Designing a nanobody against a LuxR-type helix-turn-helix domain

A tryptophan, large and aromatic, marks one edge of the helical site considered here, on an HTH luxR-type domain-containing protein from Burkholderiaceae. All structures and binding outcomes are predictions, with no affinity measurements behind them.

Target sequence: MHVGNSTGRHRPKALPSVHSPPAKASLSARELTIAQLVISGRSSKEIAKALAISPATVRKHRENIFRRVGVHSAVQLSVWWSQP

Starting nanobody: QVQLQESGGGTVQPGGSLKLSCSAAPETTITILVMGWFRQAPGQEREFVAGIYPDGGITYYADSVKGRFTISRDNAMNAVYLQMNSVKAEDTAVYYCAASSRPILGWKPEDFDYWGQGTQVTVSS

Backbone model:
Amino acid sequence: MHVGNSTGRHRPKALPSVHSPPAKASLSARELTIAQLVISGRSSKEIAKALAISPATVRKHRENIFRRVGVHSAVQLSVWWSQP
Amino acid sequence: QVQLQESGGGTVQPGGSLKLSCSAAPETTITILVMGWFRQAPGQEREFVAGIYPDGGITYYADSVKGRFTISRDNAMNAVYLQMNSVKAEDTAVYYCAASSRPILGWKPEDFDYWGQGTQVTVSS
């Protein structure tokens, strides 16, 4: 199952700033679970089934996670996760 | 580093119950993503028992323990628990707590970065 297009390729991060992305510990348990499933390549439909919620609700969670972290794609989320 | 410590192992009669606990040291700074339990009987490969995502409502079980074992976690304490009910002789093994700070693709030993020393569970009459 393919995830749709990612458009967040231009996200330079030259220096730390007052608007640094949040640490992983600032995400809720639900957000961490969704992030892990997204990074592992699960589709919104698969995640929805696992969590017993609608795919639309999963998409809303993904949007909120991406916004809070400051990323635009699952690939960028994966890179963010790899940071300390 | 994440250092995991299991407790609660021991001897239990068939049909009995036992609760295993595992926690990371309080000073742990690494965000733990998934936690689980594995077990190993003498001469056998380490096998998956149960796993739990950060959202404690998402759990997975090996077929051999479904309906008898319950995994749970306390995220504030970085702790995971295994309630073992209706135990059988074949549940005799060293039980290992495992954790990962990376997303996992499956519930295999190689998916987990951190391991406890193990706690013995012996089911005998």
């Amino acid at each position: 199952m393919h995830v749709g297009n990612s458009t967040g390729r231009h996200r330079p991060k030259a220096l730390p700033s007052v608007h640094s992305p949040p640490a992983k510990a600032s995400l809720s348990a639900r957000e961490l679970t969704i992030a892990q499933l997204v990074i592992s390549g699960r589709s919104s439909k698969e995640i929805a089934k696992a969590l017993a919620i609608s795919p639309a609700t999963v998409r809303k969670h993904r949007e909120n996670i991406f916004r809070r972290v400051g990323v635009h794609s699952a690939v960028q989320l994966s890179v963010w996760w790899s940071q300390p | 580093q994440v250092q995991l410590q299991e407790s609660g192992g021991g001897t239990v009669q068939p049909g009995g119950s036992l609760k295993l606990s595992c926690s990371a040291a309080p000073e742990t700074t690494i965000t733990i993503l998934v936690m689980g339990w594995f077990r190993q009987a003498p001469g056998q490969e380490r096998e998956f028992v149960a796993g739990i995502y950060p959202d404690g409502g998402i759990t997975y079980y090996a077929d051999s323990v479904k309906g008898r074992f319950t995994i749970s976690r306390d995220n504030a304490m970085n702790a995971v628990y295994l309630q073992m009910n209706s135990v059988k002789a074949e549940d005799t093994a060293v039980y290992y707590c495992a954790a990962s700070s990376r997303p996992i693709l499956g519930w295999k030993p190689e998916d987990f970065d951190y391991w406890g020393q193990g706690t013995q569970v012996t089911v005998s009459s």

Numbering runs sequentially along each chain rather than following an antibody scheme. Mutations are always in the binder, and each design is compared with the parent sequence, the best so far.

1. The first design combines p.Tyr53Ser, p.Ser101Thr and p.Pro103Gln. In CDR2, Tyr53 rests against target Thr33, Gln36 and Leu37; in CDR3, the Ser101 backbone hydrogen-bonds to target Trp81, and Pro103 touches that tryptophan and target Ile39. The binder bearing these mutations is predicted to underperform the parent sequence, which is kept. Its placement is uncertain, and losing both rings plausibly costs nonpolar contact.

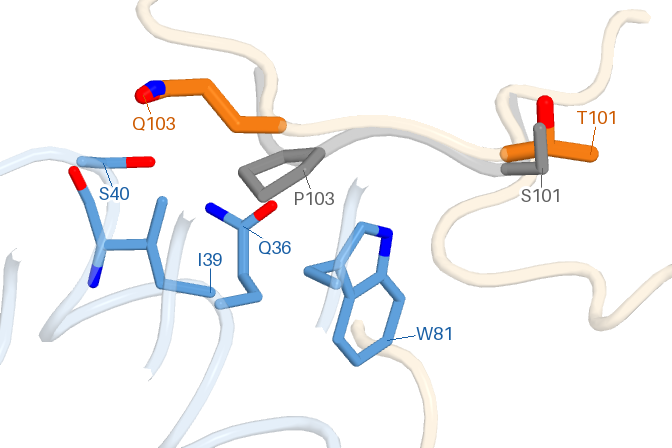
Mutations p.Pro103Gln and p.Ser101Thr are overlaid on the parent pose near target Ile39 and Trp81, with old side chains gray, new ones orange and target residues blue. Only one of the repeated predictions is pictured each time, with dashes for its possible hydrogen bonds; the text counts only contacts that most of the models share.

2. Mutations p.Tyr53Lys, p.Ile58Leu and p.Leu105Asp alter that tyrosine, a CDR2 contact with target Ala50 and Leu51, and a CDR3 contact with target Ser40. When they are introduced, the modelled complex is much weaker, and the parent stays. No reliable pose emerges; charged groups may substitute poorly for hydrophobic packing.

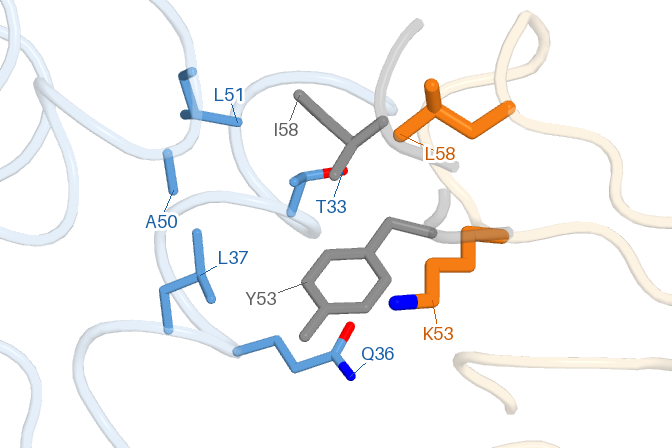
Mutations p.Tyr53Lys and p.Ile58Leu appear with target Thr33, Leu37 and Leu51.

3. Next come p.Asp55Leu and p.Ser101Phe. Asp55, in CDR2, forms a salt bridge with target Arg30, while Ser101 bonds to target Trp81. With these mutations, the binder is predicted to bind far less tightly and is discarded. Its orientation is unresolved, but leucine cannot pair with arginine, and phenylalanine may crowd the tryptophan.

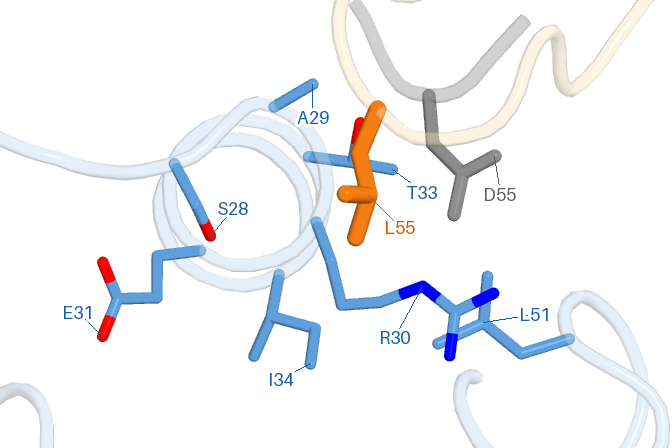
Mutation p.Asp55Leu is overlaid on the parent pose near target Arg30 and Thr33.

4. This design carries p.Leu33Arg, p.Tyr53Asp and p.Asp55Glu. Leu33, in CDR1, lies against target Leu32, Gln36 and Trp81; the other two meet target Thr33. For this variant, predicted binding strength shrinks sharply, so the parent stands. No dependable complex is modelled. Glutamate preserves the charge at 55, but the other new charges may be costly to bury.

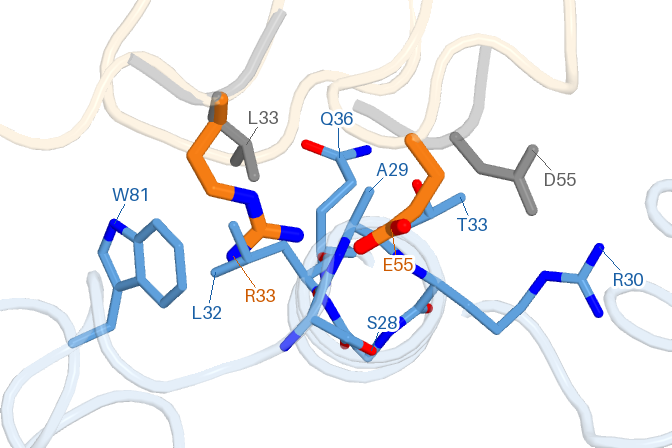
Mutations p.Leu33Arg and p.Asp55Glu are overlaid on the parent pose near target Arg30, Leu32 and Trp81.

5. The same positions, with the same original contacts, receive p.Leu33Pro, p.Tyr53Phe and p.Asp55Pro. When these are applied, contact with the target is expected to weaken, and they are dropped. The pose is doubtful. Phenylalanine preserves the ring, but prolines may distort the loops, and the salt-bridging carboxylate is gone.

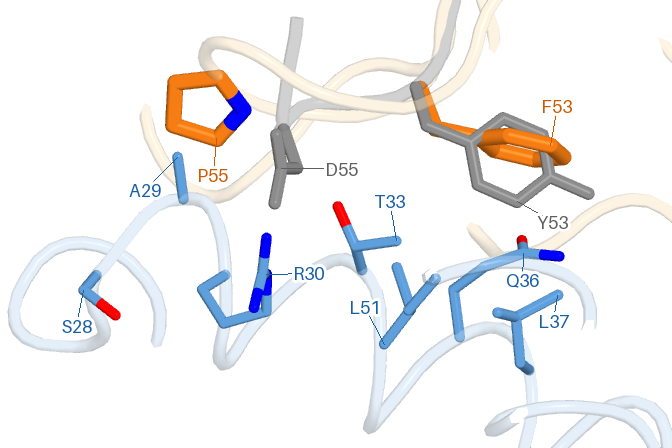
Mutations p.Tyr53Phe and p.Asp55Pro are overlaid on the parent pose near target Arg30, Thr33 and Leu37.

6. Mutations p.Thr31Ser, p.Ile58Val and p.Ser101Gly trim residues touching target Lys24, Ala50 with Leu51, and Trp81, respectively. In comparison to the parent sequence, this binder shows a large predicted gain in affinity and becomes the new parent. Ser31 grazes target Leu32, Val58 adds target Thr33 to its contacts, and Gly101 keeps the backbone bond. Binder Ile32 now packs against target Leu32, which Leu33 leaves. Smaller side chains may let the loops settle better, though no single mutation can be credited.

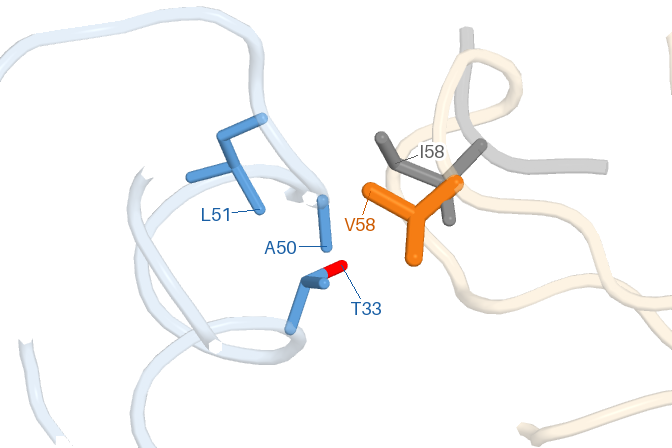
Mutation p.Ile58Val appears with target Thr33, Ala50 and Leu51.

7. Now p.Thr28Ser, p.Ile104Ala and p.Gly106Lys are combined. Only Ile104 has a steady contact, a backbone hydrogen bond to target Ser40. The binder bearing them is predicted to fall far below the parent, which remains. It cannot be placed reliably; perhaps CDR3 needs glycine's flexibility at 106.

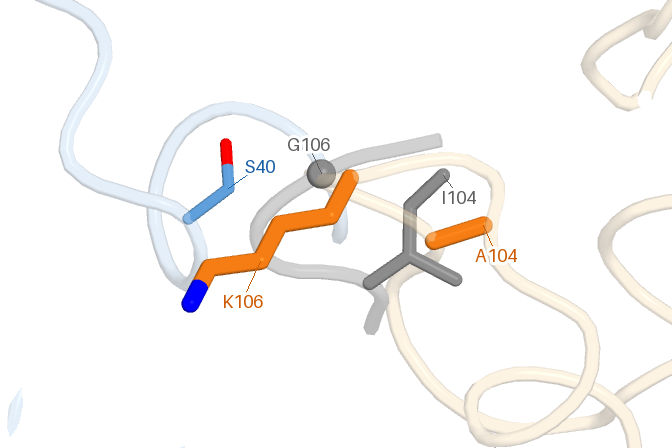
Mutations p.Ile104Ala and p.Gly106Lys appear with target Ser40.

8. This design joins p.Ile32Ala, p.Ile104Ala and p.Leu105Lys. Ile32, in CDR1, contacts target Ala25 and Leu32; Ile104 bonds to target Ser40, which Leu105 only brushes. When these mutations are introduced, the modelled complex is tighter, and all three are adopted. The binder shifts, the Ala32 backbone bonds to target Gln36, and Ala104 makes only slight contact. Lys105 forms a salt bridge with target Glu46 and backbone hydrogen bonds with target Ser40 and Arg42, while Tyr53 also bonds to Arg42. This polar network probably helps, since lysine is long enough to lie along the arginine and reach the glutamate.

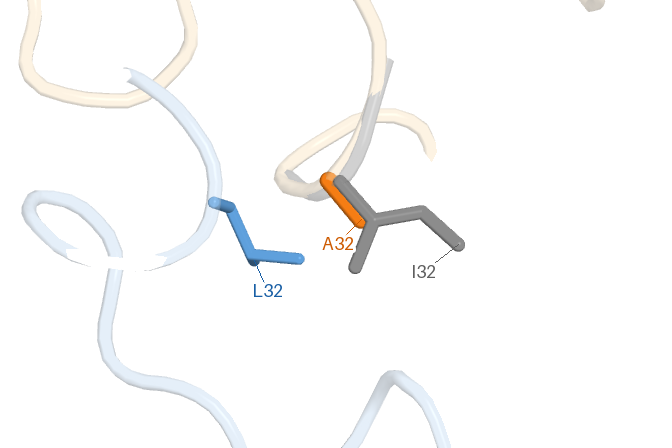
Mutation p.Ile32Ala appears near target Leu32, with the old binder overlaid on the new pose.

9. Next are p.Val34Phe, p.Tyr60Thr and p.Pro103Val. Val34 (CDR1) and Pro103 both touch target Gln36, and Tyr60 (CDR2) hydrogen-bonds to target Arg42. With these mutations, the binder is expected to bind much less tightly and is set aside. No clear pose results. Threonine probably cannot reach the arginine, and phenylalanine may be too bulky.

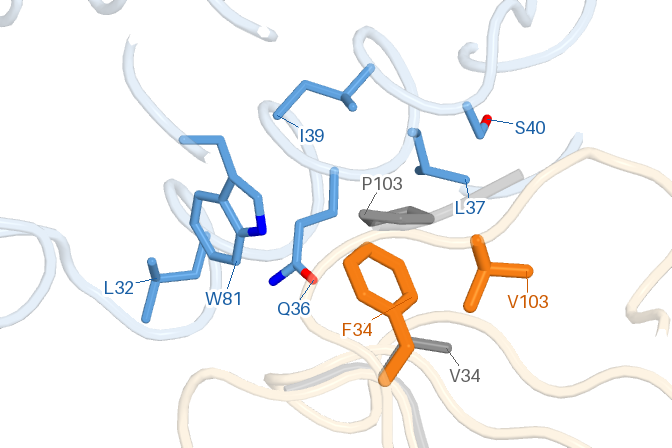
Mutations p.Pro103Val and p.Val34Phe are overlaid on the parent pose near target Gln36 and Ile39.

10. Mutations p.Val34Pro, p.Pro54Ala and p.Val58Ile change residues touching target Gln36, Leu32 with Thr33, and Thr33 with Ala50 and Leu51, respectively. For this variant, computed binding strength drops steeply, leaving the parent in place. The binder's position is undetermined; removing one proline and adding another may reshape both loops.

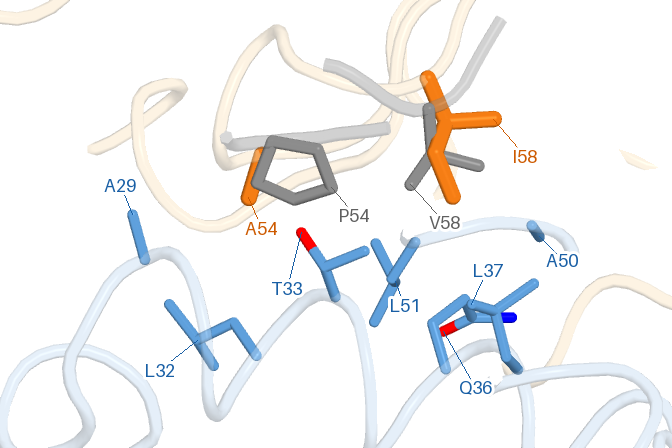
Mutations p.Val58Ile and p.Pro54Ala appear with target Leu32, Thr33 and Leu51.

11. Here CDR2 receives p.Tyr53Thr, p.Val58Arg and p.Tyr60Ser. Both tyrosines hydrogen-bond to target Arg42, and Val58 sits against target Ala50 and Leu51. When these mutations are applied, predicted contact weakens greatly, and none is retained. Although the pose is unsettled, short hydroxyl side chains probably lack tyrosine's reach, and arginine seems ill suited to a nonpolar patch.

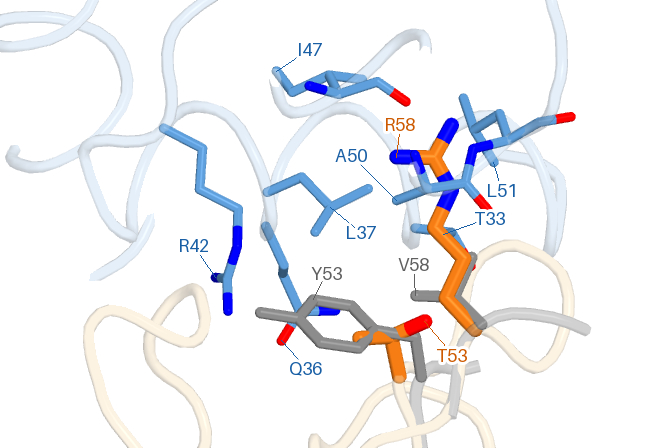
Mutations p.Tyr53Thr and p.Val58Arg are overlaid on the parent pose near target Leu37, Arg42 and Leu51.

12. Mutations p.Ala32Asn and p.Pro54Leu replace a residue backbone-bonded to target Gln36 and one touching target Leu32 and Thr33. Compared with the parent, this binder shows a large predicted loss of affinity and is rejected. No trustworthy arrangement emerges; the larger side chains may hold the loops off the helix.

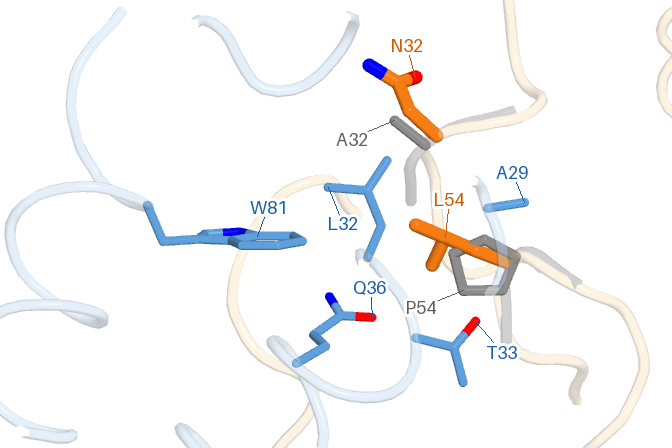
Mutations p.Pro54Leu and p.Ala32Asn appear with target Leu32, Thr33 and Gln36.

13. In CDR3, p.Arg102His, p.Lys105Arg and p.Tyr114Thr are combined. Arg102 grazes target Arg9, Lys105 engages target Ser40, Arg42 and Glu46, and Tyr114 has no stable partner. The binder bearing them is predicted to underperform badly, so the parent stays. In the shifted pose, His102 brushes target Trp81, neither Arg105 nor Thr114 holds a contact, and Tyr53 loses its bond to target Arg42. Positive charge alone seems insufficient at 105.

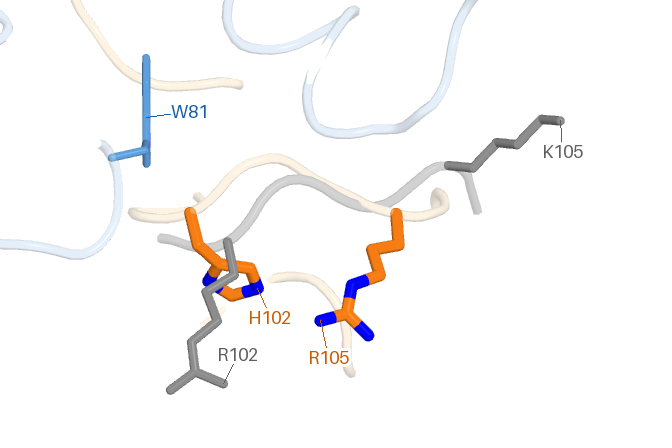
Mutations p.Lys105Arg and p.Arg102His appear with target Trp81, the old binder overlaid on the new pose.

14. This design carries p.Pro54Asp, p.Asp55Met and p.Arg102Phe. Pro54 contacts target Leu32 and Thr33, Asp55 pairs with target Arg30, and Arg102 skims target Arg9. When they are introduced, the modelled complex is far weaker, and the parent is kept. The pose is uncertain, but moving the carboxylate to 54 probably sacrifices both packing and the salt bridge.

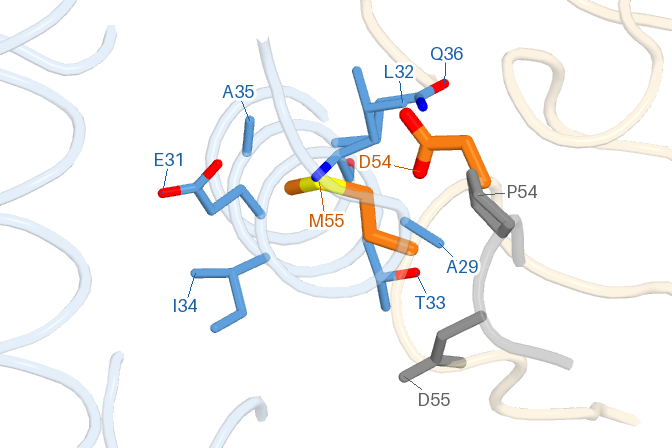
Mutations p.Asp55Met and p.Pro54Asp are overlaid on the parent pose near target Ala29, Leu32 and Thr33.

15. Mutations p.Tyr53Arg and p.Asp55Asn replace partners of target Arg42 and Arg30, respectively. With them, the binder is predicted to bind far less tightly and is dropped. No convincing pose is found. Making CDR2 more positive between two target arginines is plausibly unfavorable.

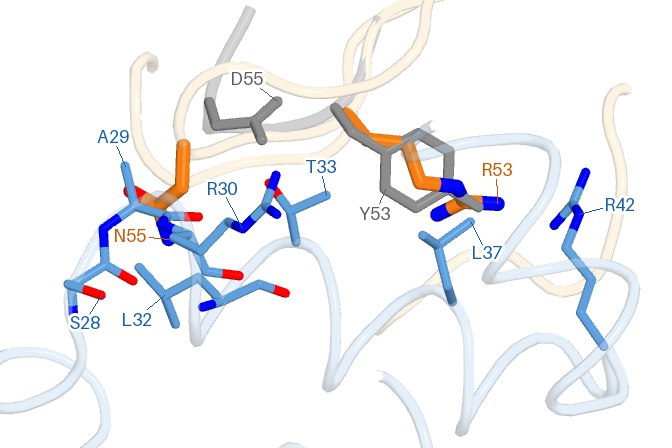
Mutations p.Tyr53Arg and p.Asp55Asn are overlaid on the parent pose near target Arg30 and Arg42.

16. Mutations p.Leu33Tyr, p.Arg102Leu and p.Ala104Val alter light contacts with target Gln36, Arg9, and Ser40 with Arg42, respectively. For this variant, predicted binding strength shrinks, and the parent remains. Tyr33 finds no steady partner, Leu102 skims target Gln36, Trp81 and Ser82, and Val104 brushes target Ser40. The binder shifts and loses the hydrogen bonds made by Ala32 and Tyr53, which may explain the decline.

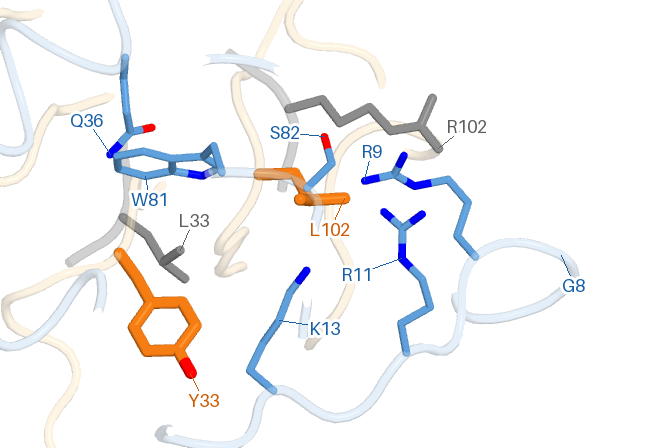
Mutations p.Arg102Leu and p.Leu33Tyr appear with target Arg9, Gln36 and Trp81.

17. Next come p.Val58Phe and p.Tyr114Val. Val58 touches target Thr33, Ala50 and Leu51, whereas Tyr114 makes no lasting contact. When these are applied, modelled contact weakens markedly, and both are discarded. The binder has no reliable placement. Phenylalanine may overfill the patch, or Tyr114 may support CDR3 internally.

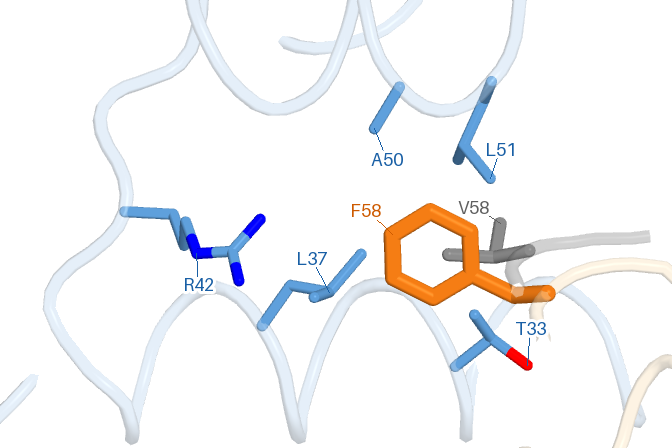
Mutation p.Val58Phe appears with target Thr33, Ala50 and Leu51.

18. Mutations p.Thr28Ser and p.Val34Ile change one CDR1 residue without steady contact and one touching target Gln36. In comparison to the parent, this binder shows a predicted gain in affinity and replaces it. Ser28 remains unengaged and Ile34 keeps the contact. As the pose shifts, Pro54 gains contact with target Gln36 and Pro103 with target Trp81. The added carbon may improve seating, although its effect is not isolated.

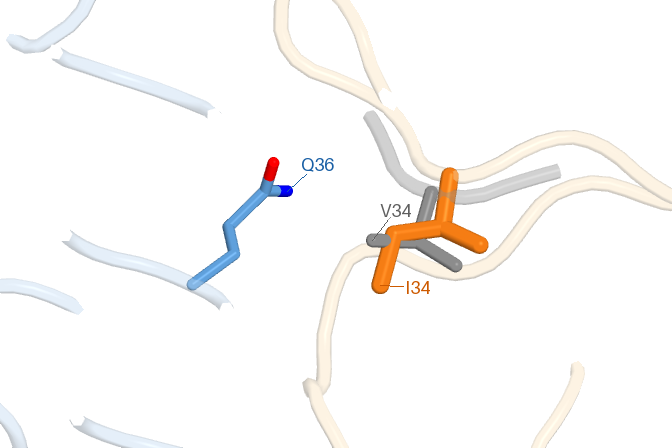
Mutation p.Val34Ile appears with target Gln36.

Design 18 is the best overall, with a confidently modelled interface and predicted binding far above the start. It accumulates the mutations of designs 6, 8 and 18.

Final sequence: QVQLQESGGGTVQPGGSLKLSCSAAPESTISALIMGWFRQAPGQEREFVAGIYPDGGVTYYADSVKGRFTISRDNAMNAVYLQMNSVKAEDTAVYYCAASGRPAKGWKPEDFDYWGQGTQVTVSS

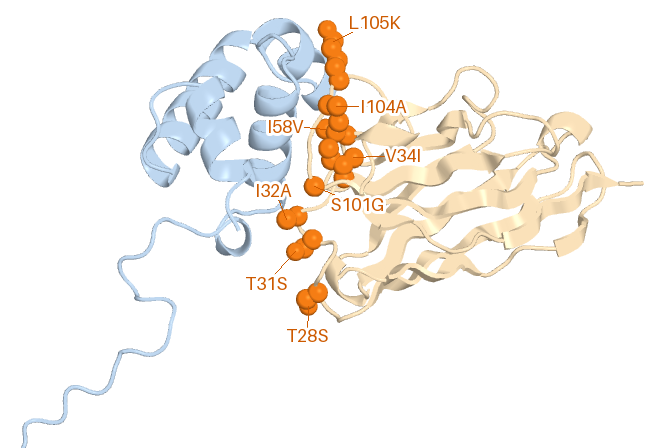
The final complex shows the target in pale blue, the binder in pale orange and side chains differing from the start as orange spheres.

The predictions favor a binder that covers the target helix around Thr33 and Gln36 and makes polar contacts on either side. Binder Tyr53 and Pro54 supply rings for packing, Asp55 supplies a carboxylate for target Arg30, and Lys105 reaches target Glu46. The tyrosines at 53 and 60 hydrogen-bond to target Arg42, while Pro103 lies against target Ile39 and Trp81.

Small residues are favored at binder positions 32 and 101, where alanine and glycine bond through their backbones to target Gln36 and Trp81. Branched aliphatic residues suit 34 (isoleucine) and 58 (valine). Since mutations always come in groups, these individual preferences are inferences. The predictions argue against replacing Tyr53, Pro54 or Asp55, placing aromatic bulk at 34, 58 or 101, and treating arginine as equivalent to lysine at 105.